# Fitting a minibinder to an acidic face of a cupredoxin-like domain

How does a small helical protein grip a surface crowded with negative charge? Glutamates are well solvated in water, so covering them is costly unless the binder offers positive charges or hydrogen bonds in return. The site considered here, on an EfeO-type cupredoxin-like domain-containing protein from Gammaproteobacteria, mixes such glutamates with aromatic and aliphatic patches.

The target sequence is: MRNKELKNKALRKNSKKALPVAALLLLTLPVVAEQKVFELQIKDHLFQPSVLYVPAGEKVKLLVLNQDPSPEEFESFSLNREKVILGKGKATLFVGPLQPGKYQFFGEYNPDSAQGVLIALPEEQWLRYKANHAY

The 87-residue minibinder starts as: SEEAIRQVLEAQVERAKRRLPELPGINEAIEAIAKSGKSLREKLEEILAILEANAAEALGPDSGLSPEQKWVFAAMIKILRELIAQV

Here is the predicted structure of the unmutated complex.
């Protein structure tokens, strides 16, 4: 008898705490930040693209796809990042938020060929770049 | 796969010779281990142990290494730890 009464009171309190779900969903759902994934491929010991444009002032997600059978290491002292990508494998890494500027990167196992630069664009230049490149 | 991990280990030994020529004793020791008949796990663990045992001196102010070379030394330790976790 006592346990049924307490359980019924808890259920009634829980139903009063069930605020309108639509209002809560409206406050929480629209804030899903779209994070653009920037792809970088390795093929024939070359990065593609060898020049990668990203927004300054934002955290950037890079997806590195190794199309070669041999391993490679993405390396950048200026980005403070290194990541091994096994042959035919992939790896995710994050950079930034970056100041506007140029950030060299290379493939440590093939440094004479695997070269690239990441260019962090300030907001206005990034918006213009995005408009011209179907972002 | 073990073959893929062995390829990365061999690449790290060559990286050390190319990027850290100021460390000939370390470079000779890790190359000898990599070329030995030891198991892959033993090679990874022994090479990591050599790098860790020398880290305080190599990363210190009197090592003769540039800031970028010190960064490379530390990155090799991190990579070897990651490879060991996969073996």
């Amino acid at each position: 008898m006592r346990n049924k009464e307490l359980k019924n009171k808890a259920l009634r309190k829980n139903s009063k705490k069930a605020l309108p779900v639509a209002a809560l969903l409206l406050l929480t759902l629209p804030v899903v930040a779209e994070q653009k994934v920037f792809e970088l491929q390795i093929k024939d010991h070359l990065f593609q693209p060898s020049v990668l444009y990203v927004p300054a002032g934002e955290k950037v997600k890079l997806l590195v796809l190794n199309q070669d059978p041999s391993p490679e290491e993405f390396e950048s002292f200026s980005l403070n990042r290194e990541k091994v990508i096994l042959g035919k494998g992939k790896a995710t890494l994050f950079v930034g938020p970056l100041q506007p500027g140029k950030y060299q990167f290379f493939g440590e196992y093939n440094p004479d060929s695997a070269q690239g630069v990441l260019i962090a664009l300030p907001e206005e230049q990034w918006l213009r770049y995005k408009a011209n490149h179907a972002y | 796969s073990e073959e893929a991990i062995r390829q990365v280990l061999e690449a790290q030994v060559e990286r050390a010779k190319r990027r850290l020529p100021e460390l000939p004793g370390i470079n000779e020791a890790i190359e000898a281990i990599a070329k030995s008949g030891k198991s892959l796990r033993e090679k990874l663990e022994e090479i990591l142990a050599i790098l860790e045992a020398n880290a305080a001196e190599a990363l210190g102010p009197d090592s003769g290494l540039s800031p970028e070379q010190k960064w490379v030394f530390a990155a090799m330790i991190k990579i070897l730890r990651e490879l060991i976790a996969q073996v």

The target presents E73, E75, E82 and V84 on strands, and P71, F77, L86, E108 and Y109 on loops. The binder meets them with helices 1 and 4. Each variant is compared with the parent sequence, meaning the best design up to that point. All structures and binding effects here are computed, and however believable, none has been measured.

## K78L

Binder K78, on helix 4, forms a salt bridge with target E82. Can leucine take its place?

Predicted affinity decreases sharply. L78 makes no lasting contact with the target, and a new bridge from the binder's own E82 to target K83 does not make up for it. The likely cost is the lost charge pair.

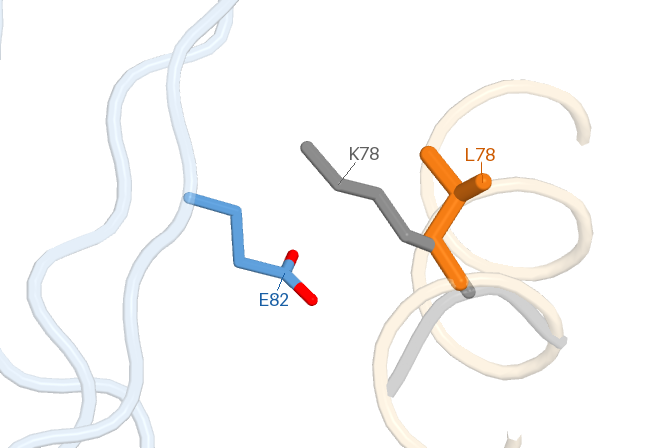
K78L is shown beside target E82, with the old side chain gray, the new one orange and target residues blue. Here and below, any dashes link polar atoms that lie close in one sampled model; only those that persist from model to model count as bonds in the text.

## E68D

Binder E68, on helix 4, rests against target F77 but lies near the like charge of target E75. What happens if it is one carbon shorter?

The modelled interaction gets much weaker. D68 only grazes F77, which suggests that glutamate's extra length supplies useful packing against the ring.

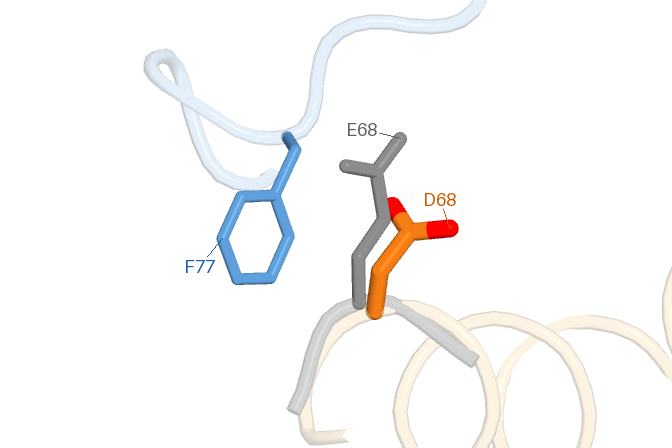
E68D is shown with target F77.

## A11D/R19N/E68L

On helix 1, binder A11 touches target Y109, and R19 forms salt bridges with target E75 and E108. Binder E68 lies against F77. How does changing all three play out?

The variant comes out far behind in the prediction, with no reliable binding arrangement. Adding an acid and removing an arginine beside an acidic surface are both plausible causes, but the edits cannot be separated here.

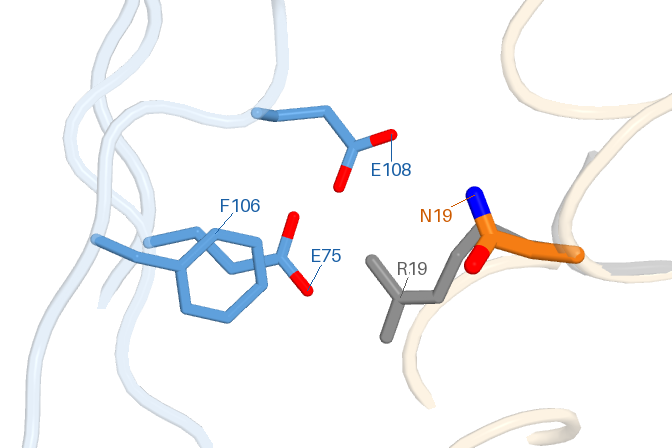
R19N is shown with target E75, F106 and E108, the variant overlaid on the parent's pose.

## E68L

Leucine alone now replaces binder E68, which contacts target F77 and sits near target E75. Is a nonpolar side chain a better fit?

Predicted affinity drops steeply. L68 still leans on F77, but binder R19 loses its bridge to E75. Packing alone therefore seems insufficient, and E68 may help hold the surrounding charges in position.

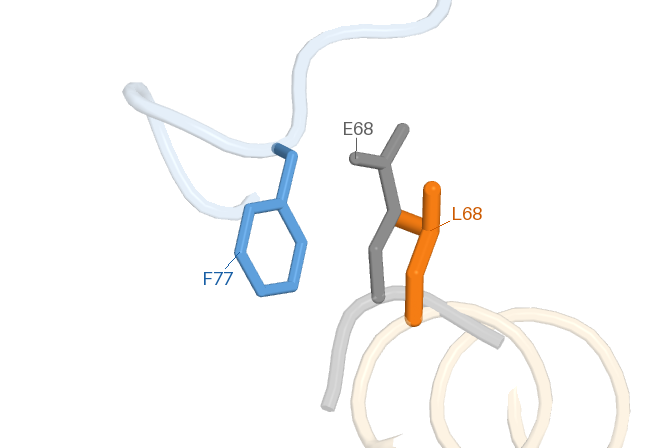
E68L is shown with target F77.

## A4L/R18N

On helix 1, binder A4 touches target L86, while R18 bonds to both the backbone and the carboxylate of target E108. What comes of enlarging the first and neutralizing the second?

The modelled interaction weakens greatly, and the binder's placement becomes uncertain. Leucine could crowd L86, or asparagine could be too short to reach E108. Either edit, or both, may be responsible.

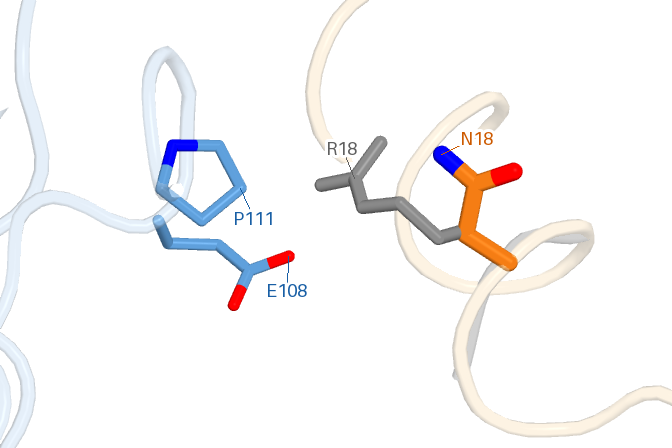
R18N is shown with target E108 and P111, the variant overlaid on the parent's pose.

## R15E

Binder R15, on helix 1, bridges target E73 and E75 and lies against E108. Does the sign of its charge matter?

Predicted affinity decreases greatly, and no dependable pose emerges. A carboxylate placed among three target glutamates probably turns attraction into repulsion.

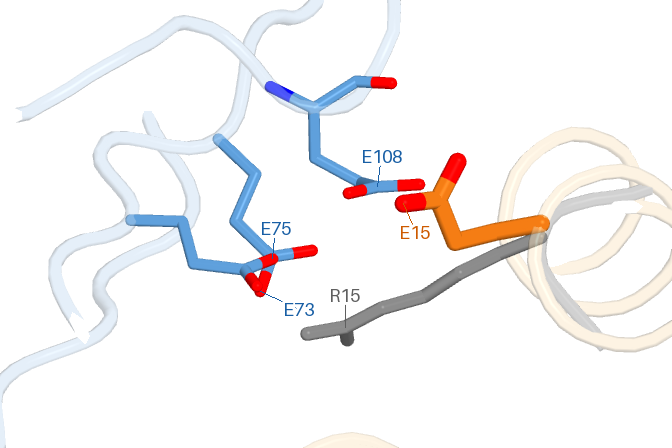
R15E is shown with target E73, E75 and E108, the variant overlaid on the parent's pose.

## F73Y

Binder F73 belongs to helix 4 but has no consistent contact with the target. Does adding a hydroxyl make a difference?

Predicted affinity is essentially unchanged. Y73 also stays clear of the target, so the hydroxyl presumably has nothing there to engage. The parent sequence keeps F73.

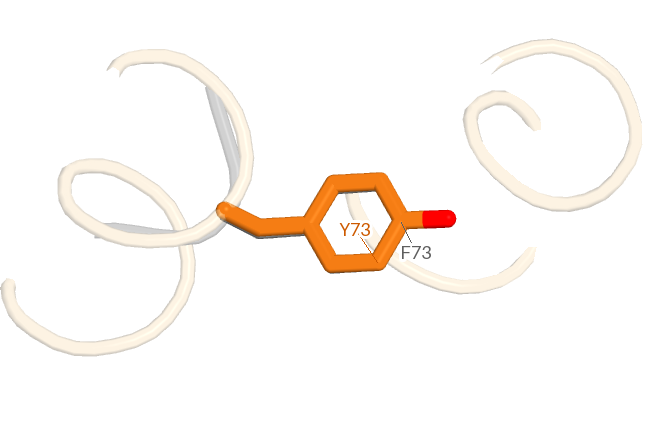
F73Y is shown with no target residue near enough to draw.

## R19Y/W71T/V72K

Binder R19 pairs with target E75 and E108. On helix 4, W71 spreads across target E75, S76, F77, N80, R81 and E82 and hydrogen-bonds to N80, while V72 just brushes E75. Can tyrosine, threonine and lysine do these jobs?

This combination falls far behind in the prediction and yields no trustworthy pose. Giving up both a large ring and an arginine may remove too much of the interface, though each edit's share is unknown.

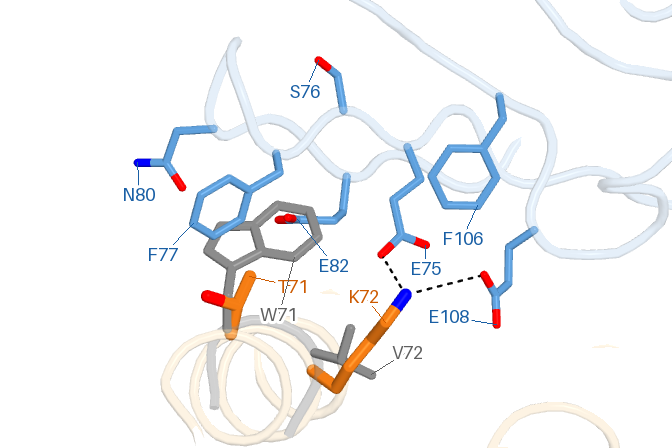
W71T/V72K is shown with target residues including E75, F77, N80 and E82.

## G60S/E68D

Binder G60 sits in a loop without sustained target contact, and E68 rests on target F77. How does serine in the loop combine with aspartate at 68?

The modelled interaction is much weaker. S60 stays off the target and D68 scarcely reaches F77. Since E68D alone gives a large predicted loss, it probably accounts for this one.

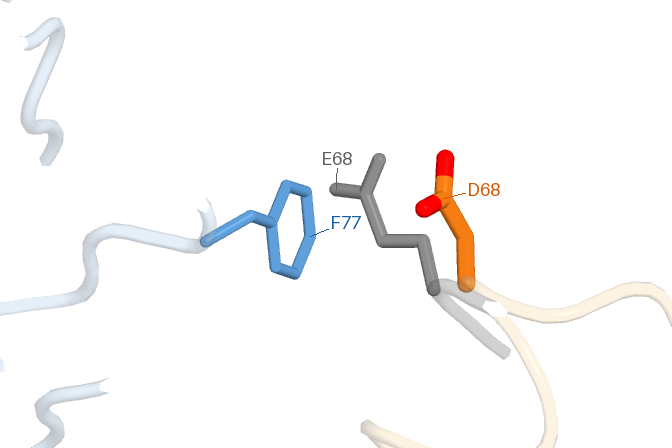
E68D is shown with target F77.

## Q7N

Binder Q7, on helix 1, lies against target P71. Will a shorter amide serve?

Predicted affinity decreases by a wide margin. N7 still touches P71, so the contacts do not explain the result. Asparagine's lower preference for helices is one possible contributor.

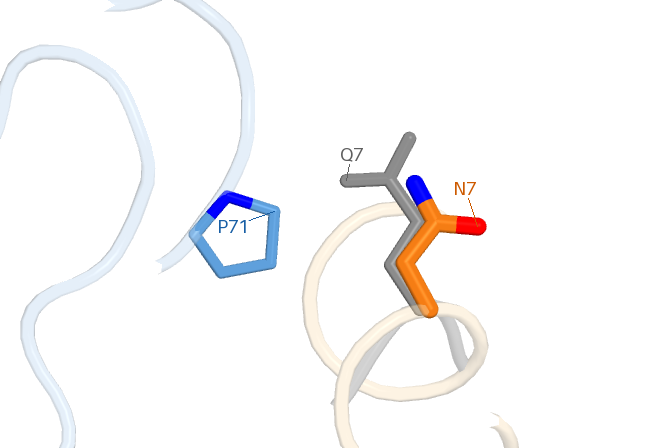
Q7N is shown with target P71.

## R19E

Binder R19 spans target E75 and E108 with salt bridges. What does glutamate do here?

The variant lands far behind in the prediction, and its position on the target is unresolved. As at position 15, charge reversal probably replaces two attractions with repulsion.

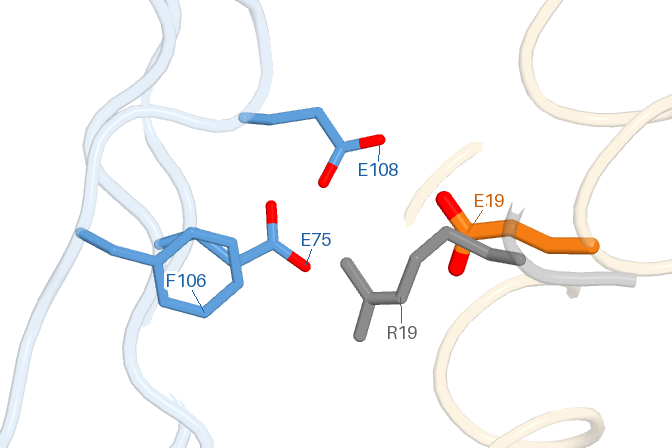
R19E is shown with target E75, F106 and E108.

## A75V

Binder A75, on helix 4, touches target E82. Is there room for a branched side chain?

Predicted affinity increases, and A75V enters the parent sequence. V75 packs against the same glutamate, perhaps more snugly. The only new contact brings binder E82 near target E82, a like-charge approach that does not explain the gain.

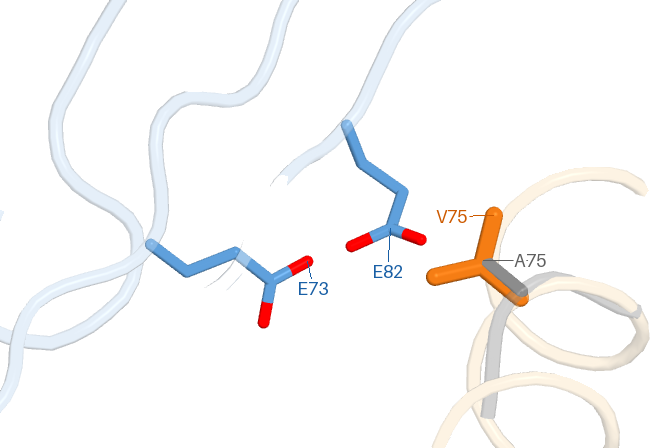
A75V is shown with target E73 and E82.

## W71F/V75S

Binder W71 covers the target's E75–F77 and N80–E82 stretches and hydrogen-bonds to N80, while V75 meets target E82. What if both become smaller?

The modelled interaction gets stronger, and both edits are carried forward. F71 gives up the hydrogen bond and the E82 contact but keeps the other packing. S75 still touches target E82, and binder E82 gains a bridge to target K83. The smaller pair may let the helix settle more favorably, although neither edit can be credited alone.

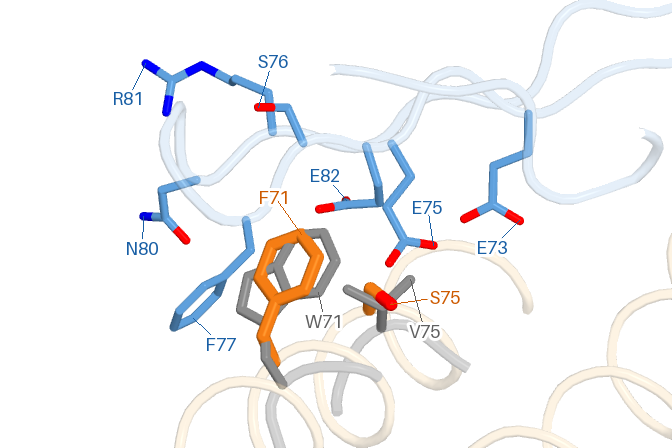
W71F/V75S is shown with target residues including E75, F77, N80 and E82.

## A11M/R15K/E28A

Binder A11 touches target Y109, and R15 now bridges target E73, E75 and E108. Binder E28, on helix 2, has no regular target contact. How do methionine, lysine and alanine compare?

This variant comes out ahead in the prediction and becomes the parent sequence. M11 reaches both P71 and Y109. K15 keeps only the E73 bridge while packing against E73 and E108, and A28 remains off the interface. Binder S75 also gains a hydrogen bond to target E82, and binder I79 now touches E73. Added packing may outweigh the lost bridges, but the gain belongs to the three edits together.

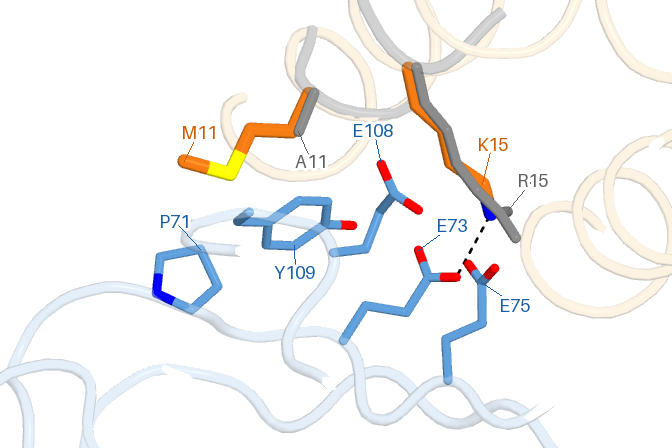
A11M/R15K is shown with target P71, E73, E75, E108 and Y109.

## R19A

Binder R19 still bridges target E75 and E108 and also lies against E108. With the surroundings changed, will a small neutral residue do?

Predicted affinity decreases. A19 makes no persistent target contact, and the bridge from binder E82 to target K83 disappears. Binder R18 picks up target P111 and binder E68 no longer sits near E75, but these shifts apparently cannot replace the arginine's salt bridges.

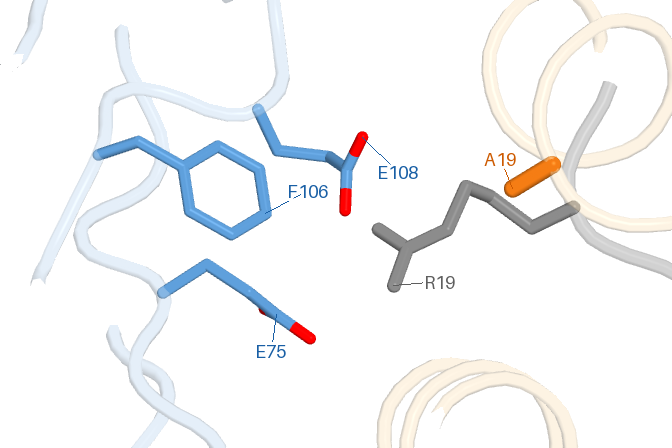
R19A is shown with target E75, F106 and E108.

## E82Y

Binder E82, on helix 4, forms a salt bridge with target K83. What happens with an aromatic ring there?

The modelled interaction holds roughly level. Y82 trades the bridge for packing against target V84, and the two contacts seem to be of similar value. The parent sequence keeps E82.

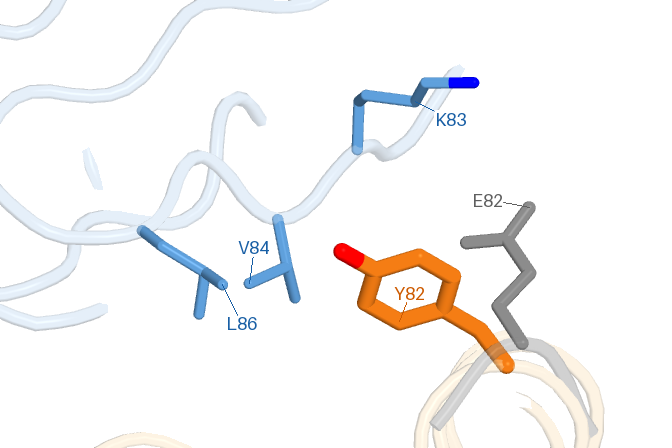
E82Y is shown with target K83, V84 and L86.

## What this target wants from a binder

The best design overall carries A11M/R15K/E28A/W71F/A75S. It comes out far ahead of the start in the prediction, with a confidently modelled interface.

Its sequence is: SEEAIRQVLEMQVEKAKRRLPELPGINAAIEAIAKSGKSLREKLEEILAILEANAAEALGPDSGLSPEQKFVFASMIKILRELIAQV

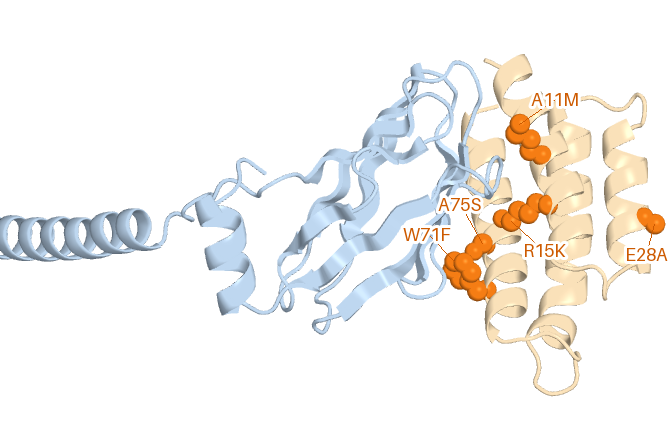
The final complex is shown with the target pale blue, the binder pale orange and side chains that differ from the start as orange spheres.

The predictions favor positive charges facing the target's glutamates: binder K15 at E73, R18 at E108, R19 between E75 and E108, and K78 at E82. Single edits support this at 15, 19 and 78, while the case for R18 rests on its contacts and one combined edit. Binder Q12, never varied, adds hydrogen bonds to target E73 and Y109.

Around these charges, the predictions favor well-fitted packing. Binder Q7, V8, M11 and I79 cover target P71, V84 and Y109, and an aromatic ring at 71 lies over the E75–F77 and N80–R81 stretches. Alongside F71, serine at 75 offers a hydrogen bond to target E82. Binder position 82 accepts either glutamate or tyrosine.

The predictions argue against acids at 15 or 19, removing the charge at 19 or 78, and shortening Q7 to asparagine. They also caution against treating every like-charge contact as a flaw, since binder E68 sits near target E75 yet is strongly preferred to both aspartate and leucine.